# Reshaping a nanobody against a DUF3263 protein

We start with a 123-residue nanobody, modelled with its CDR1 and CDR3 loops lying across the helices of a DUF3263 domain-containing protein from Ilumatobacteraceae. Every structure and outcome here is a model's prediction, plausible but unverified by experiment.

Target sequence: MLSERHAAMLDFERSWWSNEEPRDQVVRARFQCSPEEYHAELAAVLADPDALGHDPLVVRRLKRLRLRARKLRIDRDATAGSGDTGPA

Starting nanobody, numbered sequentially along the chain: QVQLVESGGGLVQAGGSLRLSCAASGSILLVIRHGWYRQAPGKERELVAAIDLDGATTYADSVKGRFTISRDNAKNTVYLQMNSLKPEDTAVYYCNFNVLIDLDYIGYIKSYWGKGTPVTVSS

CDR1 spans the target's Trp16 and Trp17 and its arginine-rich helix. CDR3 reaches from that helix to the target's His39 and Asp24, while framework residues cover the target's Glu20 and Pro22. We compare each mutant with the parent, meaning the best design so far.

## Y105D/Y108N

Put simply, Y105D/Y108N is predicted to make the nanobody stick far less tightly. In the parent's CDR3, Tyr105 lies against the target's Arg70, and Tyr108 covers its Pro35, Glu36 and His39. Both smaller replacements hydrogen-bond to His39, but the other contacts vanish and the pose shifts. Lost aromatic surface may matter, though we cannot separate the two changes.

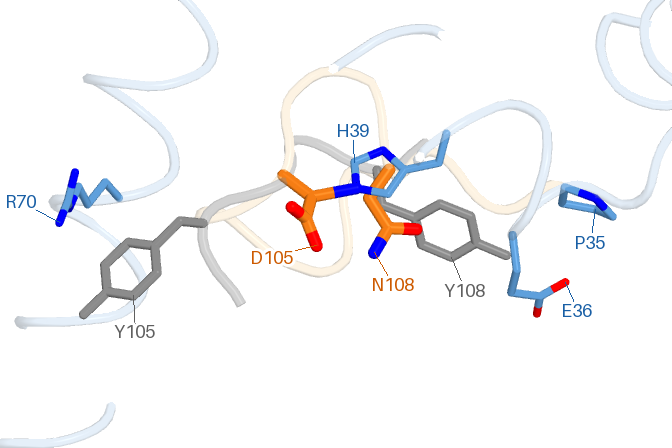
Y105D/Y108N near the target's Pro35, Glu36, His39 and Arg70, with old side chains gray, new ones orange and target residues blue. Each close-up shows one of several predicted models, with close polar atoms joined by dashes; some don't hold up in repeat predictions, and the text doesn't count them.

## L103T

L103T is predicted to be neutral for binding. Neither leucine nor threonine at this CDR3 position keeps steady contact with the target, which probably explains the tolerance. We keep the parent.

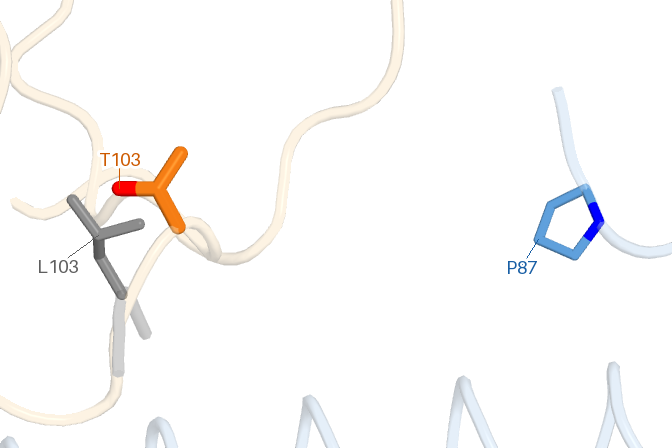
L103T, shown with the target's Pro87.

## R33D

Compared with the parent, the R33D mutant is predicted to bind far worse. Arg33 in CDR1 rests against the target's Trp16 and Trp17 and hydrogen-bonds to the backbone of Trp17 and Asn19. With aspartate, the model cannot place the nanobody reliably. A short, acidic side chain presumably can neither cover the rings nor donate those bonds.

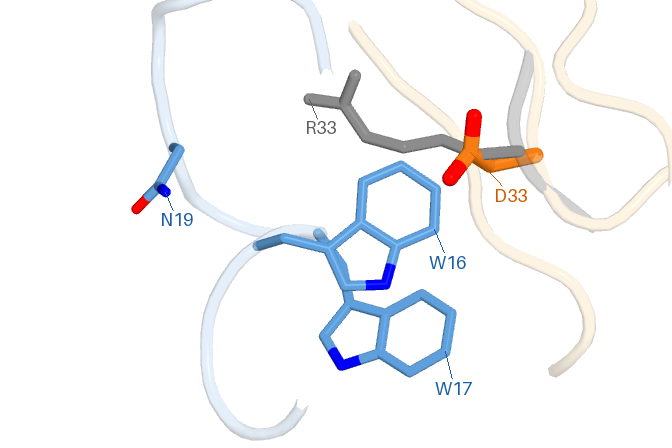
R33D laid onto the parent's pose, beside the target's Trp16, Trp17 and Asn19.

## L29E/Y105E

The computed effect of L29E/Y105E on binding is about neutral. Leu29 in CDR1 nestles against the target's Ala69, Leu72 and Arg73, whereas glutamate only grazes that helix. Glu105 trades tyrosine's Arg70 contact for a backbone hydrogen bond to the target's Arg66. Gains and losses elsewhere may balance out, and the parent stays.

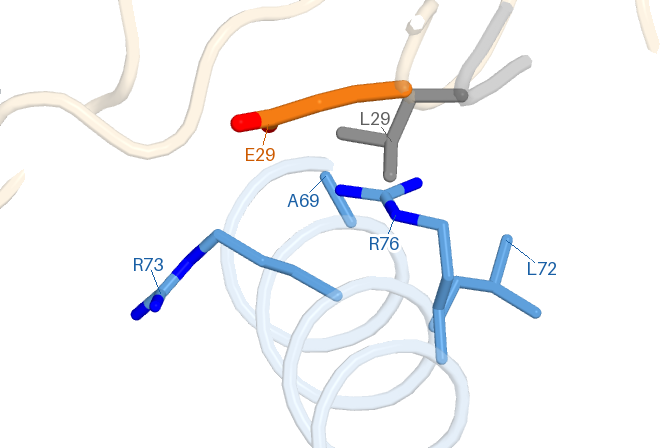
L29E beside the target's Ala69, Leu72, Arg73 and Arg76.

## I32L/S111D

With I32L/S111D in place, the nanobody is predicted to outperform the parent. In CDR1, Leu32 keeps isoleucine's contact with the target's Trp16 but lets go of Trp17. In CDR3, Asp111 touches the target's Asp24, as serine did, and adds a hydrogen bond to its backbone, despite bringing two negative charges together. The binder's Ile109 also reaches Trp16. Either change could be responsible, and we carry both forward.

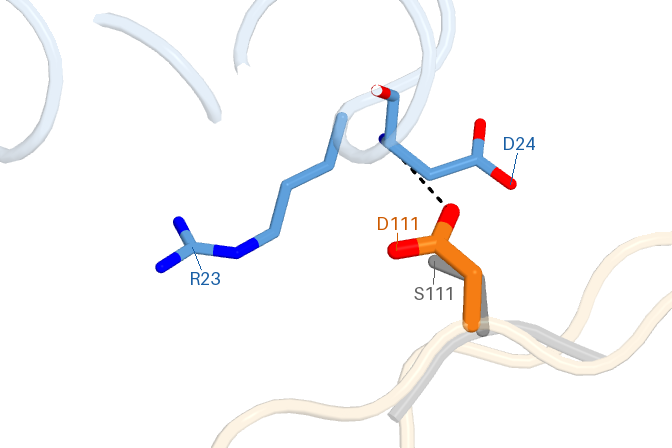
S111D beside the target's Arg23 and Asp24.

## L29D/G107Q

If we adopt L29D/G107Q, we expect the parent to remain the better binder. Asp29 exchanges leucine's contacts with the target's Leu72 and Arg76 for a salt bridge to Arg76. In CDR3, Gly107 hardly meets the target, while glutamine hydrogen-bonds to its Arg66. These polar contacts may not repay the cost of shedding water and losing leucine's nonpolar surface.

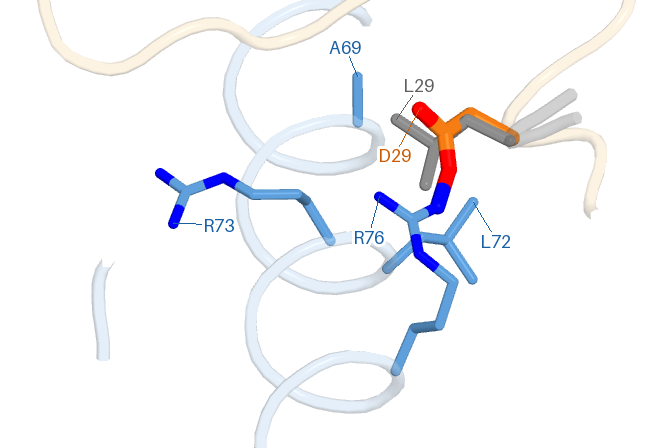
L29D with the target's Ala69, Leu72, Arg73 and Arg76.

## N98F/L100Y

In short, N98F/L100Y is predicted to loosen the nanobody's grip greatly. In CDR3, Phe98 touches the target's Trp16, as asparagine did. Tyr100 keeps leucine's contacts with the target's Leu65 and Ala69 and adds a hydrogen bond to the Arg66 backbone. But look at the neighbors: the binder's Arg33 loses Trp16 and its bond to Asn19, and its Tyr37 leaves Pro22. The added bulk may pry these contacts apart.

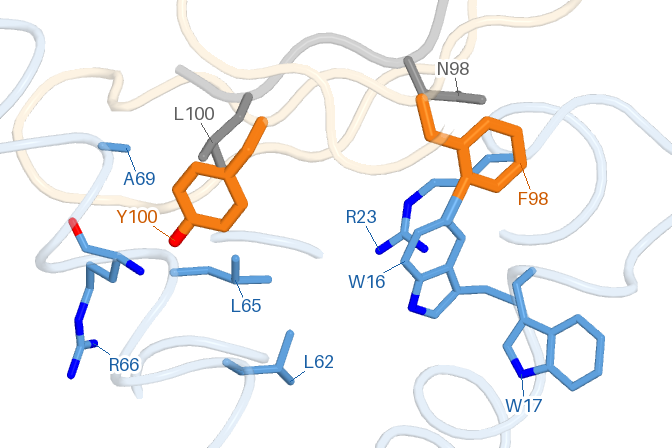
N98F/L100Y among the target's Trp16, Trp17, Arg23, Leu62, Leu65, Arg66 and Ala69.

## I109L

I109L is predicted to be strongly unfavorable for binding. Ile109 in CDR3 touches the target's Trp16 and Arg23, and its backbone hydrogen-bonds to His39. Of these, leucine keeps only Arg23. The two side chains are isomers, so shape is the likely issue: isoleucine branches closer to the backbone and may hold the loop in a better fit.

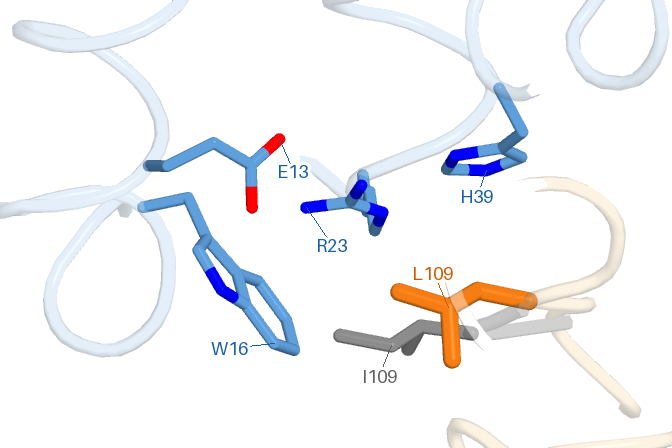
I109L beside the target's Glu13, Trp16, Arg23 and His39.

## D102R

Set against the parent, the D102R mutant has far worse computed binding. Asp102 in CDR3 sits against the target's Ala69, Arg70 and Arg73, forming a salt bridge with Arg73. Arginine makes no lasting contact, probably because this positively charged helix repels it.

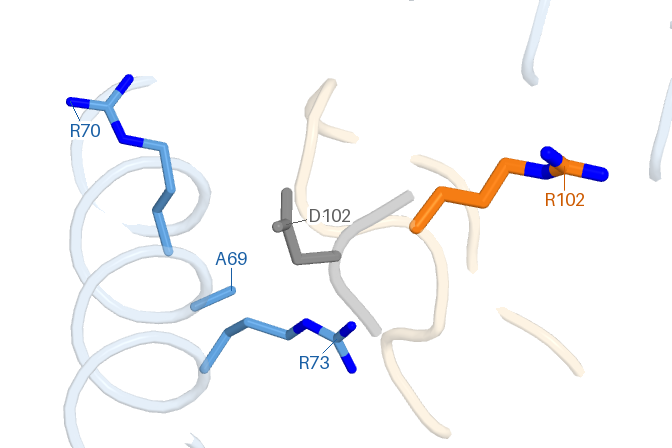
D102R with the target's Ala69, Arg70 and Arg73.

## I109L/D111S

The predicted effect of I109L/D111S is a large reduction in binding. Leu109 touches the target's Arg23 and His39 but again lacks the Trp16 contact and the backbone hydrogen bond. Ser111 stays against the target's Asp24 without bonding to its backbone. Since I109L alone already fares so poorly, we learn little about position 111.

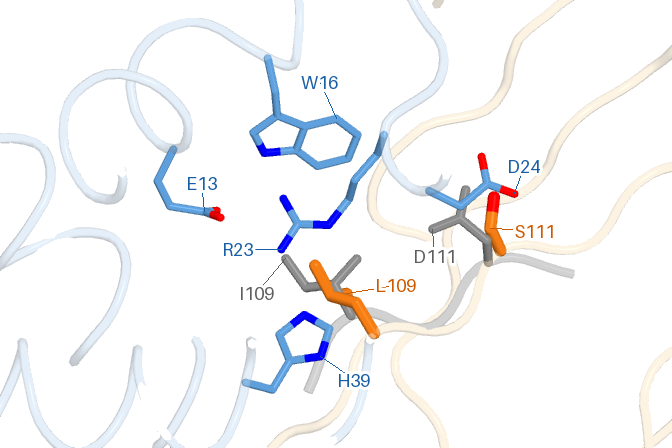
I109L/D111S near the target's Glu13, Trp16, Arg23, Asp24 and His39.

## S27R/Y108K

With S27R/Y108K in place, the nanobody is expected to fall far short of the parent. Ser27 in CDR1 hydrogen-bonds to the target's Arg76, where arginine instead brings like charges together. Lys108 only brushes the target's Glu36 and His39, giving up tyrosine's Pro35 contact and hydrogen bond to Glu36. The pose shifts, and repulsion, the missing ring or both could be to blame.

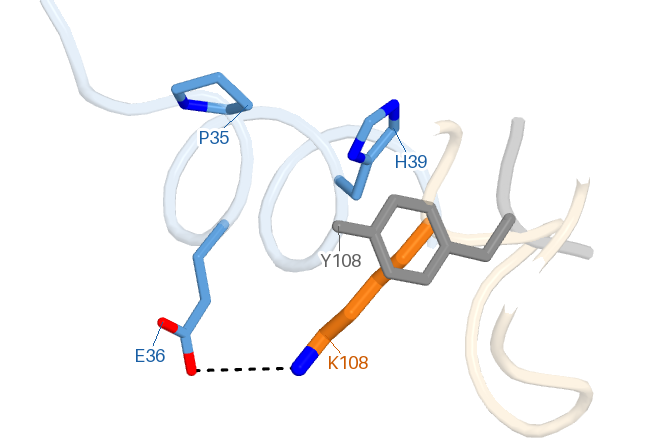
Y108K beside the target's Pro35, Glu36 and His39.

## L53V/Y105D

Should we make L53V/Y105D, the parent is predicted to be the better binder. Leu53 in CDR2 only skims the target's Arg68, and valine has no stable contact. Asp105 scarcely reaches the target's Arg66 and Arg70, losing tyrosine's hold on the latter. These modest differences do not clearly explain the result, particularly as the Glu105 mutant held level.

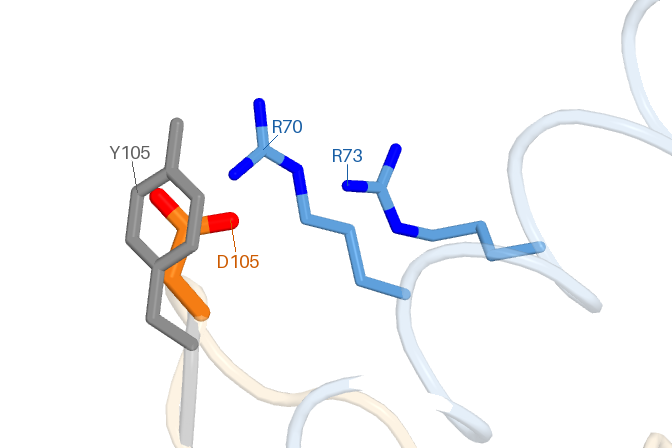
Y105D with the target's Arg70 and Arg73.

## G107I

Simply put, G107I is predicted to make the nanobody stick more tightly. Where glycine made only glancing contact with the target's His39 and Arg66, isoleucine settles against its Leu42, Leu62 and Leu65. Burying this hydrophobic patch is the likely benefit, one that glutamine missed by engaging Arg66. This mutant becomes the parent.

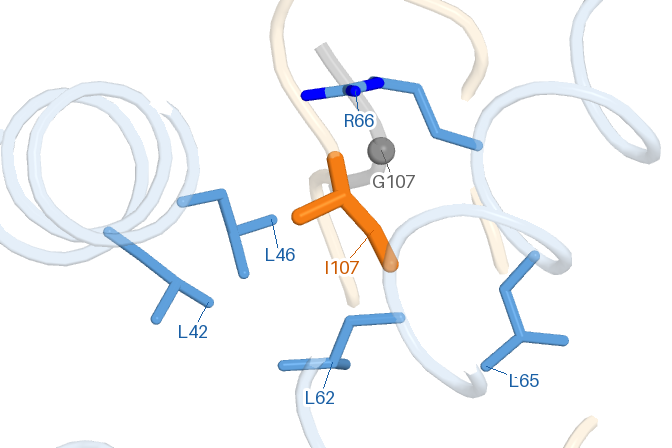
G107I among the target's Leu42, Leu46, Leu62, Leu65 and Arg66.

## R33M

R33M is predicted to be unfavorable for binding. Methionine still lies along the target's Trp16 and Trp17, but loses arginine's hydrogen bonds to the Trp17 and Asn19 backbone. The binder's Tyr37 also loses its bond to the Glu20 backbone. The drop is milder than with aspartate, suggesting that both ring coverage and hydrogen bonding count.

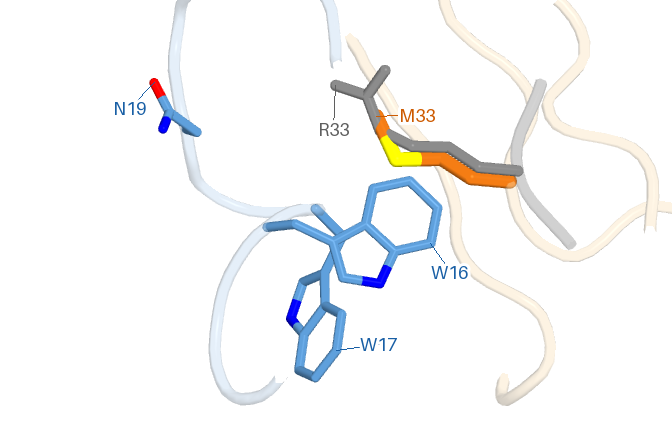
R33M beside the target's Trp16, Trp17 and Asn19.

## L30Q/D102Q

Measured against the parent in the model, the L30Q/D102Q mutant is predicted to bind far worse. In CDR1, Gln30 keeps leucine's contact with the target's Leu72 and now hydrogen-bonds to Arg68. Gln102 bonds to the target's Arg70 backbone but forfeits the salt bridge with Arg73. As with D102R, the missing negative charge is a suspect, although L30Q may contribute.

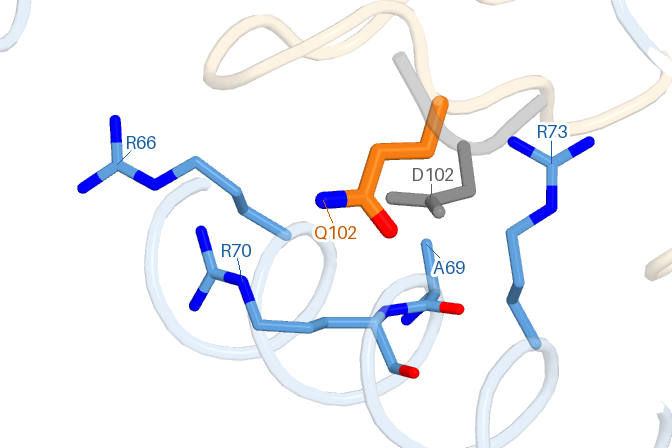
D102Q near the target's Arg66, Ala69, Arg70 and Arg73.

## L29I

The modelled effect of L29I on binding is roughly neutral. Isoleucine keeps leucine's contacts with the target's Leu72 and Arg73 and swaps Arg76 for Ala69. This site appears less particular about shape than position 109, and we keep the parent.

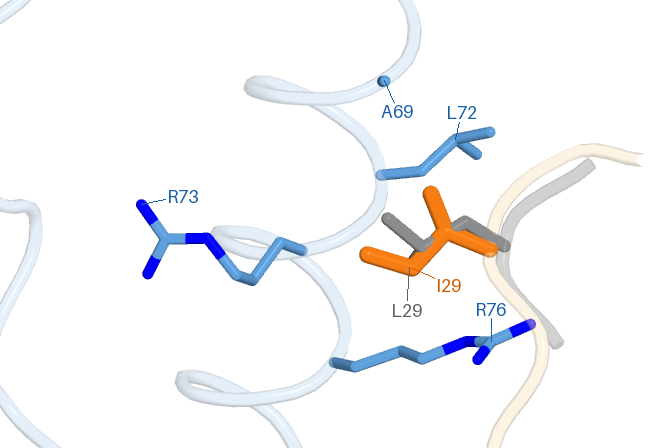
L29I beside the target's Ala69, Leu72, Arg73 and Arg76.

## Y105G/I106G

With Y105G/I106G in place, the nanobody is predicted to surpass the parent. By now Tyr105 only grazes the target's Ala43 and Arg66, while Ile106 rests on its His39 and Ala43. Both glycines barely reach the target, so their contacts do not explain the gain. Perhaps a more flexible CDR3 seats neighboring residues better. We keep both changes.

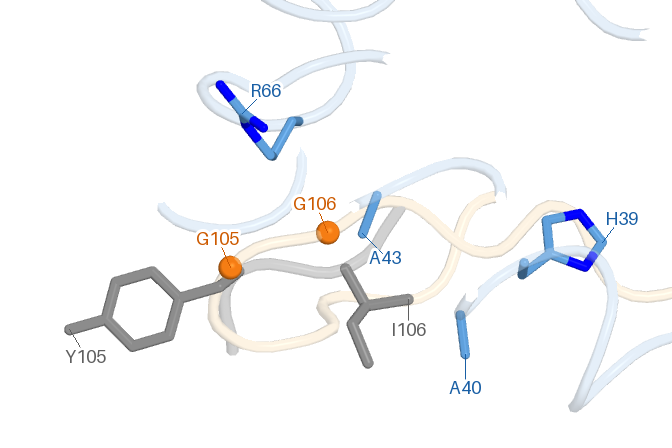
Y105G/I106G near the target's His39, Ala40, Ala43 and Arg66.

## The resulting design

The best design combines I32L, Y105G, I106G, G107I and S111D. It is predicted to bind far better than the starting nanobody, with a confidently modelled interface.

Final sequence: QVQLVESGGGLVQAGGSLRLSCAASGSILLVLRHGWYRQAPGKERELVAAIDLDGATTYADSVKGRFTISRDNAKNTVYLQMNSLKPEDTAVYYCNFNVLIDLDGGIYIKDYWGKGTPVTVSS

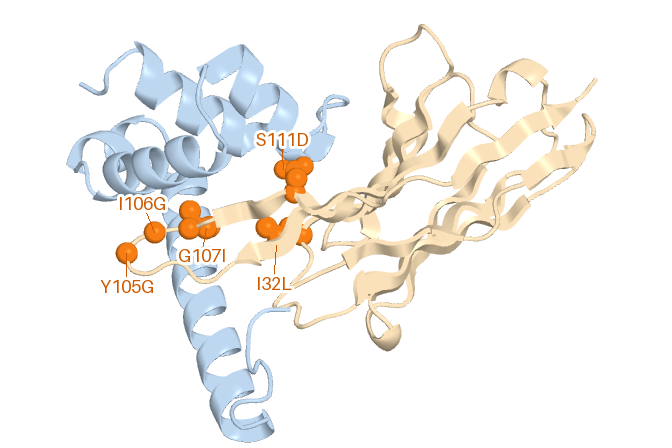
The whole final complex, with the target pale blue, the binder pale orange and side chains that differ from the start as orange spheres.

## What this target wants

The predictions favor a binder with arginine at 33, covering the target's Trp16 and bonding to the nearby backbone, and aspartate at 102, facing the target's Arg70 and Arg73. They favor isoleucine at 107 for the target's leucine patch, and isoleucine specifically at 109, against Trp16 and Arg23.

Evidence from paired changes also supports Tyr108 over the target's Pro35 and His39, Leu32 together with Asp111, and glycines at 105 and 106. Binder positions 29 and 103 allow some variation.

The predictions argue against positive charge facing the arginine-rich helix, aromatic bulk at 98 and 100 together, and removing hydrogen-bond donors at 33. They also caution us that a new hydrogen bond or salt bridge may not make up for the contacts it displaces.